Q: The target is a FimB/Mfa2 family fimbrial subunit from Phocaeicola barnesiae, with this sequence: GTARALTDFINPLPDYLYSGTERITVMADDTLRMNLDVTQRVRDLHIELTVTEGAPERIAAITGTLSGVAEAYDLRNETLYGEAVSTRPTFTRDGDKVSADLRLLGTMGDAQTLSILLTFSNGDTQSIESDLTEVLAGFNGSTDPFTLTGNLRTPVEGGFSGSIDGWQQADGGYADAH

The starting design is a 71-residue minibinder: MLIFPLELELTIEAIEPEKGKKKLEGPIALRIPAKIEDDDKFDIEIKIPNEDGKEIIVIIHFEKIYKKEKK

In silico complex, binder last:
């Protein structure tokens, strides 16, 4: 993984931004009546990991970074703008599920990498770096919430690194009916 | 005297602090002042009440469009 300077992190997460552009013609002293025709520019990303190896209850803290996200959005030109930067997902655990919710303007740059540090109750740690580039390739194409699922392996025996496998986009729908 | 009609480009920006349960709906009525021709750009801010008494902030950025004239 690649470390980035803290000044390159998005913090706080963007609010739910909507935007649009229009051209109008106005008359002097007229009342302009318009509909606000806007499009959602910030998309929810939900990450849900199921602990399939190890003991989930021993996890005391989870910290992470997701790289390759957009820094800004150009309202006038209606496109992502700026540099590829990182964000810090806030992970929570409920039983064998570990999840985070993010709000992103979009993905940007050549790759998206999720880096997680697990801290266990005894003070031991496990580091995980996972390439999300392929599974996030469609992130910028739509505005509906985007959910990723995967399997988190956190071996109990010390000295081993954790891992994540089985990344999938959880669908909110299947292929259109015929 | 000012030459009307004027052509303007609008950029609409709306921010909800929480994921909204509703879309922005119109129509919205705005009074266009007769003096906009002196400034190439100006903004209007609107606060629209949301369901829970929170406000959606809408900023409309207006920019005068200059047309290229034929010789």
């Amino acid at each position: 993984g690649t470390a980035r300077a803290l000044t390159d992190f998005i913090n706080p997460l963007p609010d739910y931004l909507y935007s649009g552009t229009e051209r109008i013609t106005v008359m002097a002293d007229d009342t302009l009546r318009m509909n606000l025709d806007v499009t959602q520019r910030v998309r929810d990303l939900h990450i849900e990991l199921t602990v399939t190896e190890g003991a989930p209850e021993r996890i005391a803290a989870i910290t992470g970074t997701l790289s390759g996200v957009a820094e800004a959005y150009d309202l006038r030109n209606e496109t992502l703008y700026g540099e590829a930067v990182s964000t810090r997902p806030t992970f929570t655990r409920d039983g064998d599920k570990v999840s985070a919710d993010l709000r992103l303007l979009g993905t940007m740059g050549d790759a998206q990498t999720l880096s997680i540090l697990l801290t266990f109750s005894n003070g031991d740690t496990q580091s995980i770096e996972s390439d999300l580039t392929e599974v996030l390739a469609g992130f910028n194409g739509s505005t509906d919430p985007f959910t990723l699922t995967g399997n988190l392996r956190t071996p109990v025996e010390g000295g081993f690194s954790g891992s994540i496998d089985g990344w999938q986009q959880a669908d909110g729908g299947y292929a259109d009916a015929h | 005297m000012l030459i009307f009609p004027l052509e303007l480009e609008l950029t609409i920006e709306a921010i909800e602090p929480e994921k909204g349960k509703k879309k922005l709906e119109g129509p919205i009525a705005l009074r266009i002042p007769a003096k906009i021709e002196d400034d190439d750009k100006f903004d209007i801010e609107i606060k629209i009440p949301n369901e829970d008494g929170k406000e959606i902030i809408v900023i409309i950025h207006f920019e005068k469009i200059y047309k290229k004239e034929k010789k």

How does it sit on the target?

A: The structures and binding effects here are all model predictions, so experiments might show something different. The binder pairs two strands with the target through backbone hydrogen bonds. Its first strand runs along target Y16 to V26, and its second along target D30 to M34. Binder L8, L10, I12, I28, L30 and I32 cover a hydrophobic patch formed by target I24, V26, L32, M34, L36 and V38. Binder E9 and E63 form salt bridges with target R76, and binder K19 with target D44.

Q: Each round mutates the best binder so far, the reference. What does L10->I do in the first strand?

A: Predicted binding is essentially unchanged, so the starting design remains the reference. Like leucine, isoleucine pairs with the backbone of target E22 and lies against target E22, I24 and M34. The two similar hydrophobic side chains seem interchangeable here.

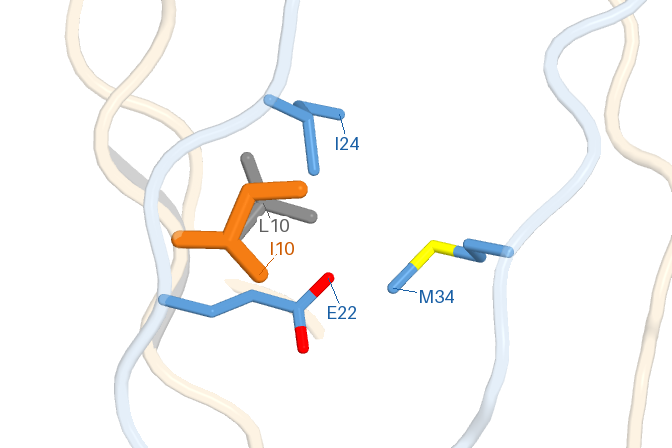
L10->I beside target E22, I24 and M34, with the old side chain gray, the new one orange and target residues blue. Dashes in these pictures mark polar contacts in a single prediction; the description keeps to bonds found in a majority of the models.

Q: What about E7->P with A14->K, in the same strand?

A: The pair is predicted to impair binding. Binder E7 only grazes the target, while A14 pairs with the backbone of target Y18. The variant cannot be placed reliably. Proline may distort the strand, or lysine may crowd alanine's site.

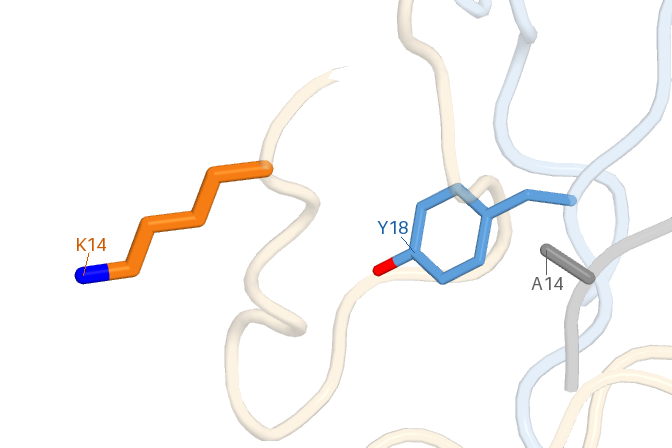
A14->K near target Y18, with the variant laid onto the reference pose.

Q: And T11->N, I12->H, I32->W and A34->K together?

A: Computed binding goes down, and the binding pose is uncertain. In the reference, I12 rests on target L36 and V38, and I32 on target V26 and L32. Polar histidine or bulky tryptophan could disturb that packing, though the mutations' effects cannot be separated.

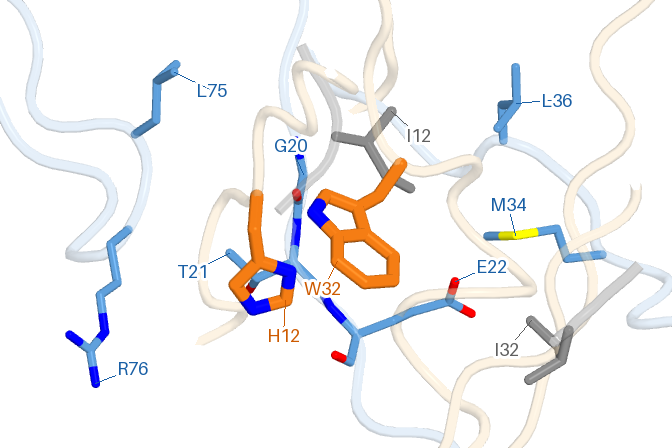
I12->H and I32->W overlaid on the reference pose, with target residues including G20, M34 and L36.

Q: How do L6->Y, A14->D, L24->N and E63->H fare?

A: They come out far behind in the prediction, without a dependable pose. Binder L6 and A14 normally pair with target V26 and Y18, and E63 offers a negative charge to target R76. Losing that charge could hurt, as could aspartate, a poor strand former.

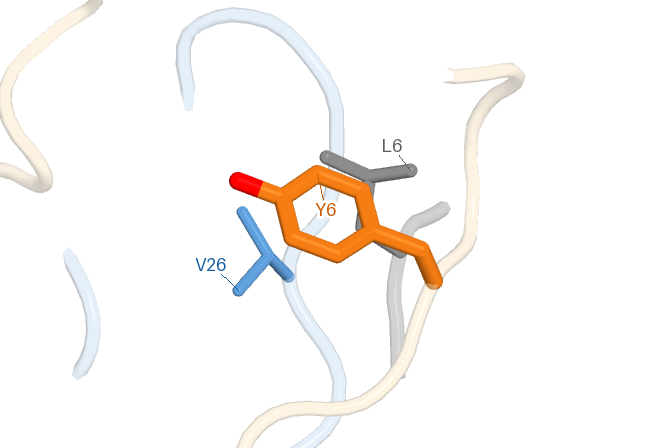
L6->Y next to target V26.

Q: What happens with T11->Q alone?

A: Computed binding stays about level. Threonine touches target T21 and L75, whereas the longer glutamine leans on target R76, apparently an even trade.

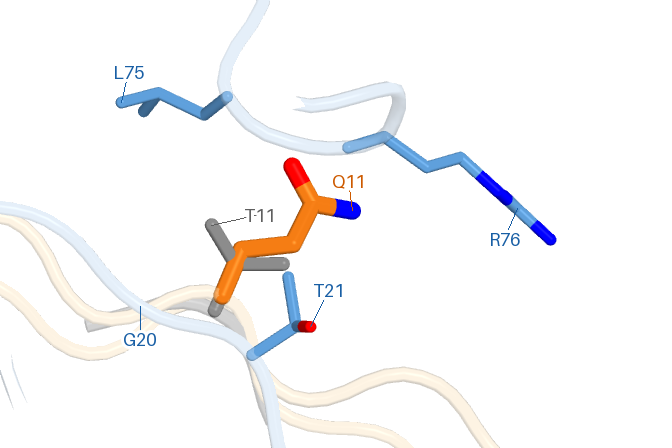
T11->Q with target G20, T21, L75 and R76.

Q: And I12->N with the loop mutation K19->Y?

A: This is a poorer predicted binder, with no trustworthy placement. Asparagine puts a polar group where isoleucine meets target L36 and V38, and tyrosine cannot replace lysine's salt bridge to target D44. Either could account for the loss.

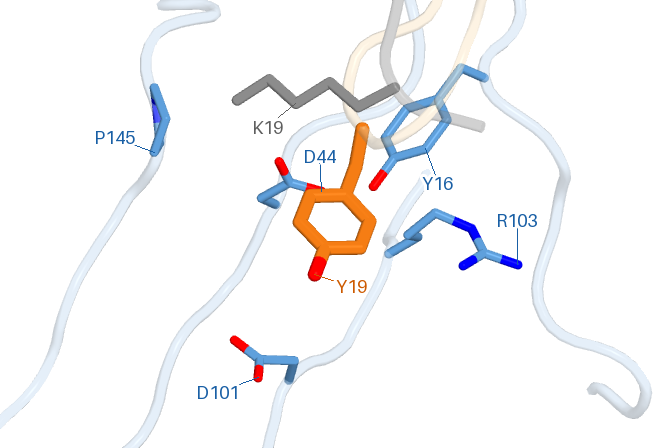
K19->Y superimposed on the reference pose, with target residues including Y16 and D44.

Q: What do T11->N and G26->N do?

A: Predicted binding is much the same. Binder N11 only brushes the target, giving up threonine's packing on target T21 and L75, which suggests those contacts are dispensable. Second-strand position 26 makes little contact as either glycine or asparagine.

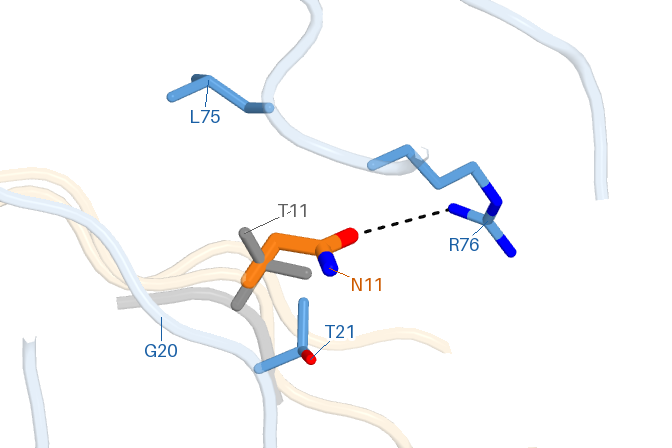
T11->N near target G20, T21, L75 and R76.

Q: How about A29->W, in the second strand?

A: It comes out roughly even with the reference. Alanine touches target R33, and tryptophan reaches target T31 as well, but the wider contact brings no evident benefit.

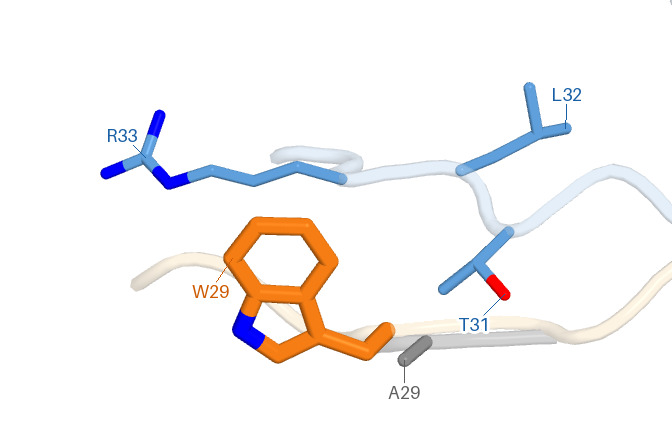
A29->W alongside target T31, L32 and R33.

Q: And E18->N, in the loop after the first strand?

A: Computed binding hardly moves. Both side chains merely skim target Y16, so the charge probably matters little. A salt bridge appears elsewhere, between binder R31 and target D29, without changing the outcome.

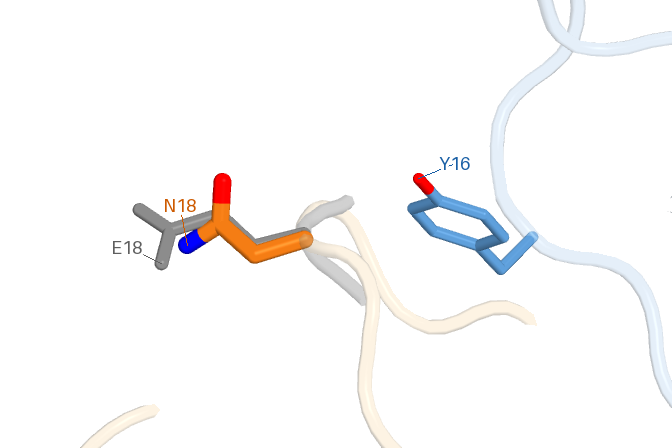
E18->N beside target Y16.

Q: What does I12->H do by itself?

A: Predicted binding is reduced, and no reliable pose emerges. This isolates binder position 12, where isoleucine pairs with target G20 and nestles against target L36 and V38. That greasy site probably suits polar side chains poorly, consistent with the earlier rounds containing histidine or asparagine there.

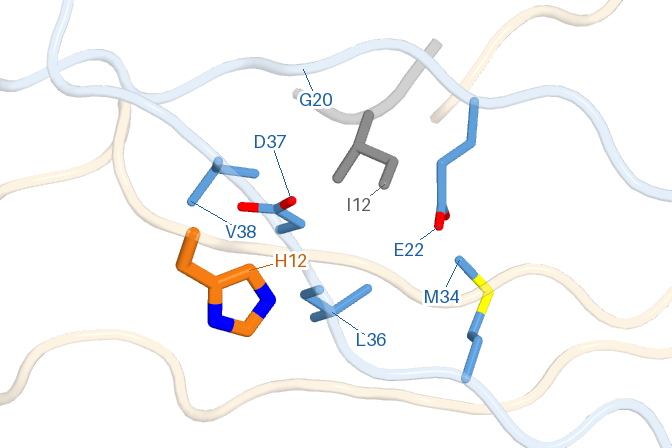
I12->H laid onto the reference pose, with target residues including G20, L36 and V38.

Q: What about A14->D with E63->Y, a fourth-strand mutation?

A: Computed binding goes down sharply, leaving the pose unresolved. Aspartate may upset pairing with target Y18, and tyrosine removes the charge facing target R76. The earlier large drop also involves both positions, so neither can be singled out.

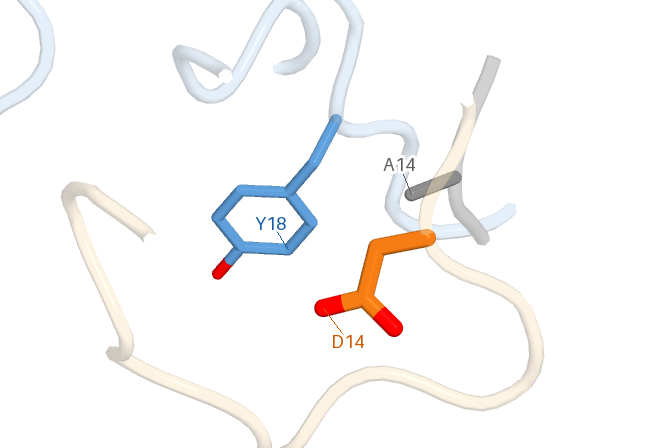
A14->D next to target Y18.

Q: And L10->Y with E16->Q?

A: This pair is predicted to improve binding and becomes the reference. Binder Y10 retains leucine's contacts with target E22, I24 and M34. Binder Q16, like glutamate, pairs with target Y16 and touches target Y18. Elsewhere, binder E9 gains a salt bridge to target R23, but the mutated residues' own contacts do not explain the gain.

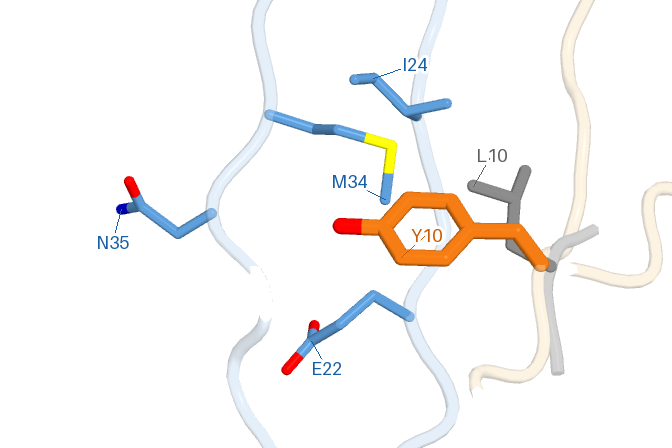
L10->Y among target E22, I24, M34 and N35.

Q: On that background, how do E9->Q, I32->L, A34->R and F62->E fare?

A: They give a far poorer predicted binder that cannot be positioned with confidence. Glutamine lacks the charge for binder E9's salt bridges to target R23 and R76. Binder I32 and F62 both touch target L32, so glutamate at 62 brings charge into hydrophobic surroundings. Both changes are plausible causes, but neither is isolated.

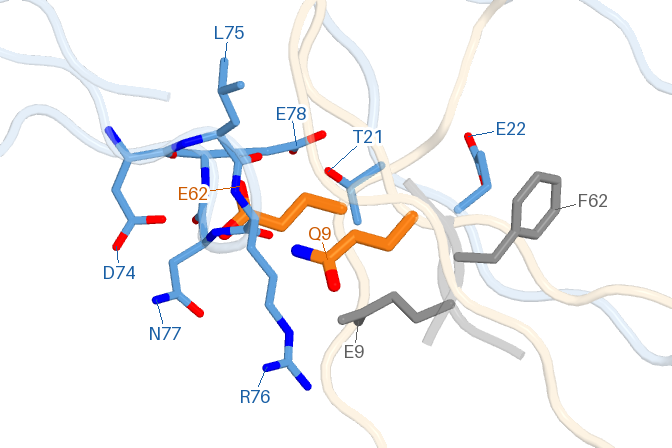
E9->Q and F62->E overlaid on the reference pose, with target residues including T21, E22 and R76.

Q: What comes of I15->Y, P17->K, G26->L and A34->E?

A: The set comes out ahead in the prediction and is carried forward. Binder Y15 keeps isoleucine's contacts with target D15 and L17. Where proline and glycine make little contact, binder K17 forms a salt bridge with target D15 and L26 pairs with the backbone of target L36. These additions may outweigh placing E34, in the binder's helix, near the like-charged target D29, though the credit belongs to the whole set.

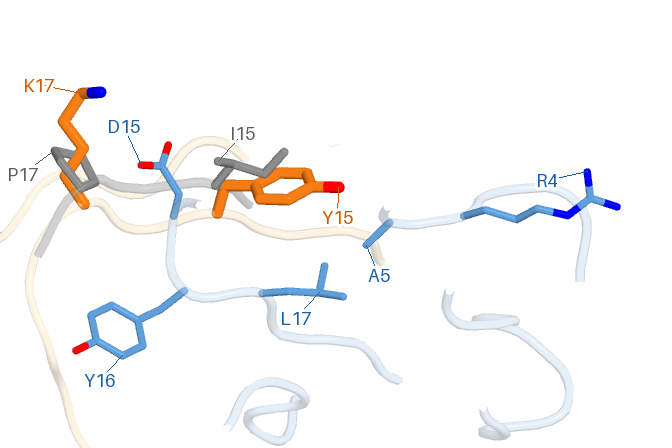
I15->Y and P17->K with target residues including D15, Y16 and L17.

Q: And L24->Q, in the second strand?

A: Computed binding goes up, making this the new reference. Leucine lies against target Y18 and V38. Glutamine keeps the backbone pairing with target V38 and still touches target Y18, now also hydrogen bonding to it. A polar amide seems to suit this tyrosine neighbour better than hydrocarbon alone.

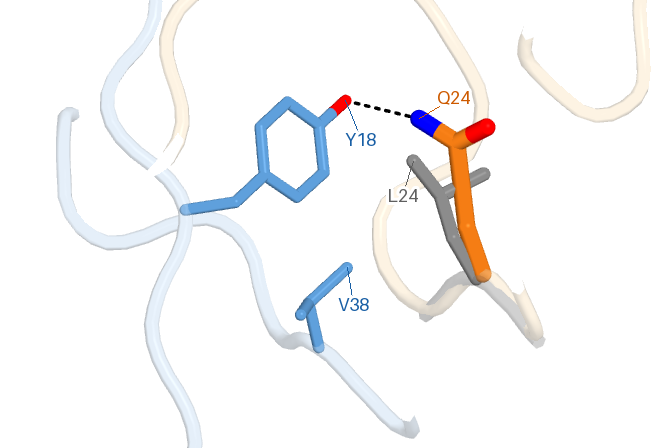
L24->Q beside target Y18 and V38.

Q: What does P5->L do in the loop before the first strand?

A: Predicted binding is about unchanged, so the reference stays. Proline touches target T25 and M27, and leucine only T25. Binder I3 picks up target M27 while binder F4 loses its packing, shifts that may offset each other.

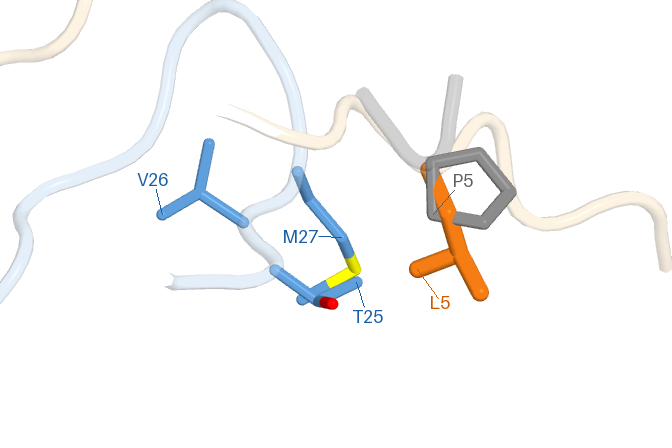
P5->L near target T25, V26 and M27.

Q: How about K23->N with H61->V, in the second and fourth strands?

A: They are predicted to impair binding greatly. Binder N23 gains a hydrogen bond to target T39, which lysine only grazes, but V61 loses histidine's contact with target A3. Binder Q24 also loses its hydrogen bond to target Y18. These changes do not clearly explain so large a drop.

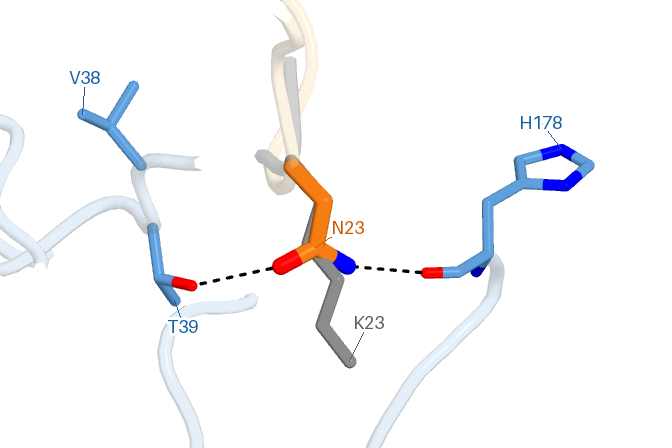
K23->N with target V38, T39 and H178.

Q: And P5->L with Y10->I?

A: Predicted binding is improved, and both are kept. Binder L5 touches target T25 and M27, as proline does. Binder I10 keeps tyrosine's contacts except target L36, and helix residues I36 and E37 now meet target A28. Since P5->L alone is neutral, Y10->I appears to matter, perhaps through isoleucine's preference for strands. Yet L10->I is neutral in the starting design, so any benefit may depend on the other mutations.

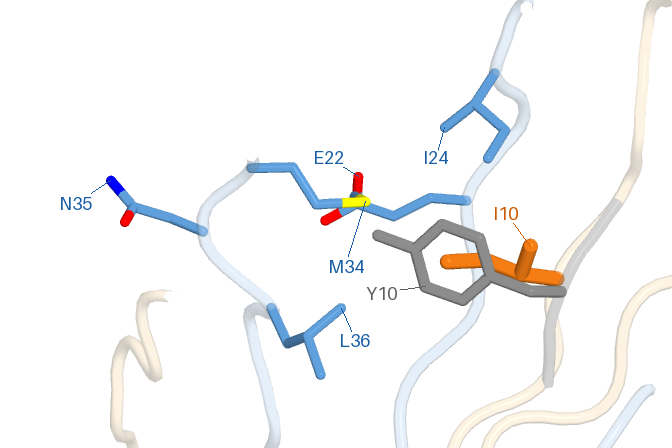
Y10->I among target E22, I24, M34, N35 and L36.

Q: Which design is best overall?

A: That latest reference, a far better predicted binder than the start, with a confidently modelled interface. It carries P5->L, L10->I, I15->Y, E16->Q, P17->K, L24->Q, G26->L and A34->E, giving this sequence: MLIFLLELEITIEAYQKEKGKKKQELPIALRIPEKIEDDDKFDIEIKIPNEDGKEIIVIIHFEKIYKKEKK

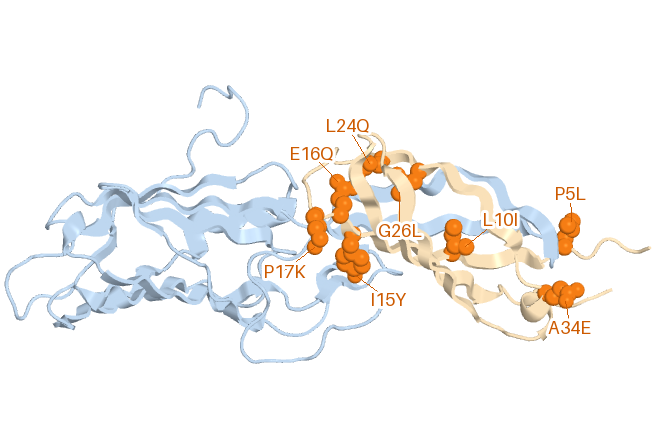
The whole final complex, with the target pale blue, the binder pale orange and side chains that differ from the start as orange spheres.

Q: So what does this target want from a binder?

A: The predictions favor two strands, binder positions 6 to 16 and 24 to 32, that pair with the target's backbone and cover its hydrophobic patch. Nonpolar side chains at binder 8, 10, 12, 28 and 32 supply much of that cover. The evidence is clearest for I12, while position 10 accommodates leucine, isoleucine or tyrosine.

Around that core, they favor polar partners, especially glutamine at binder 24 for target Y18. The best design also has lysines at 17 and 19 for target D15 and D44, and glutamates at 9 and 63 for target R76, though none is tested alone. Binder positions 11, 18 and 29 look tolerant.

The predictions argue against a polar residue at binder 12. Less certainly, because the mutations come in groups, they disfavor charge at 14 or 62, proline at 7, losing the acids facing target R76, and combining K23->N with H61->V.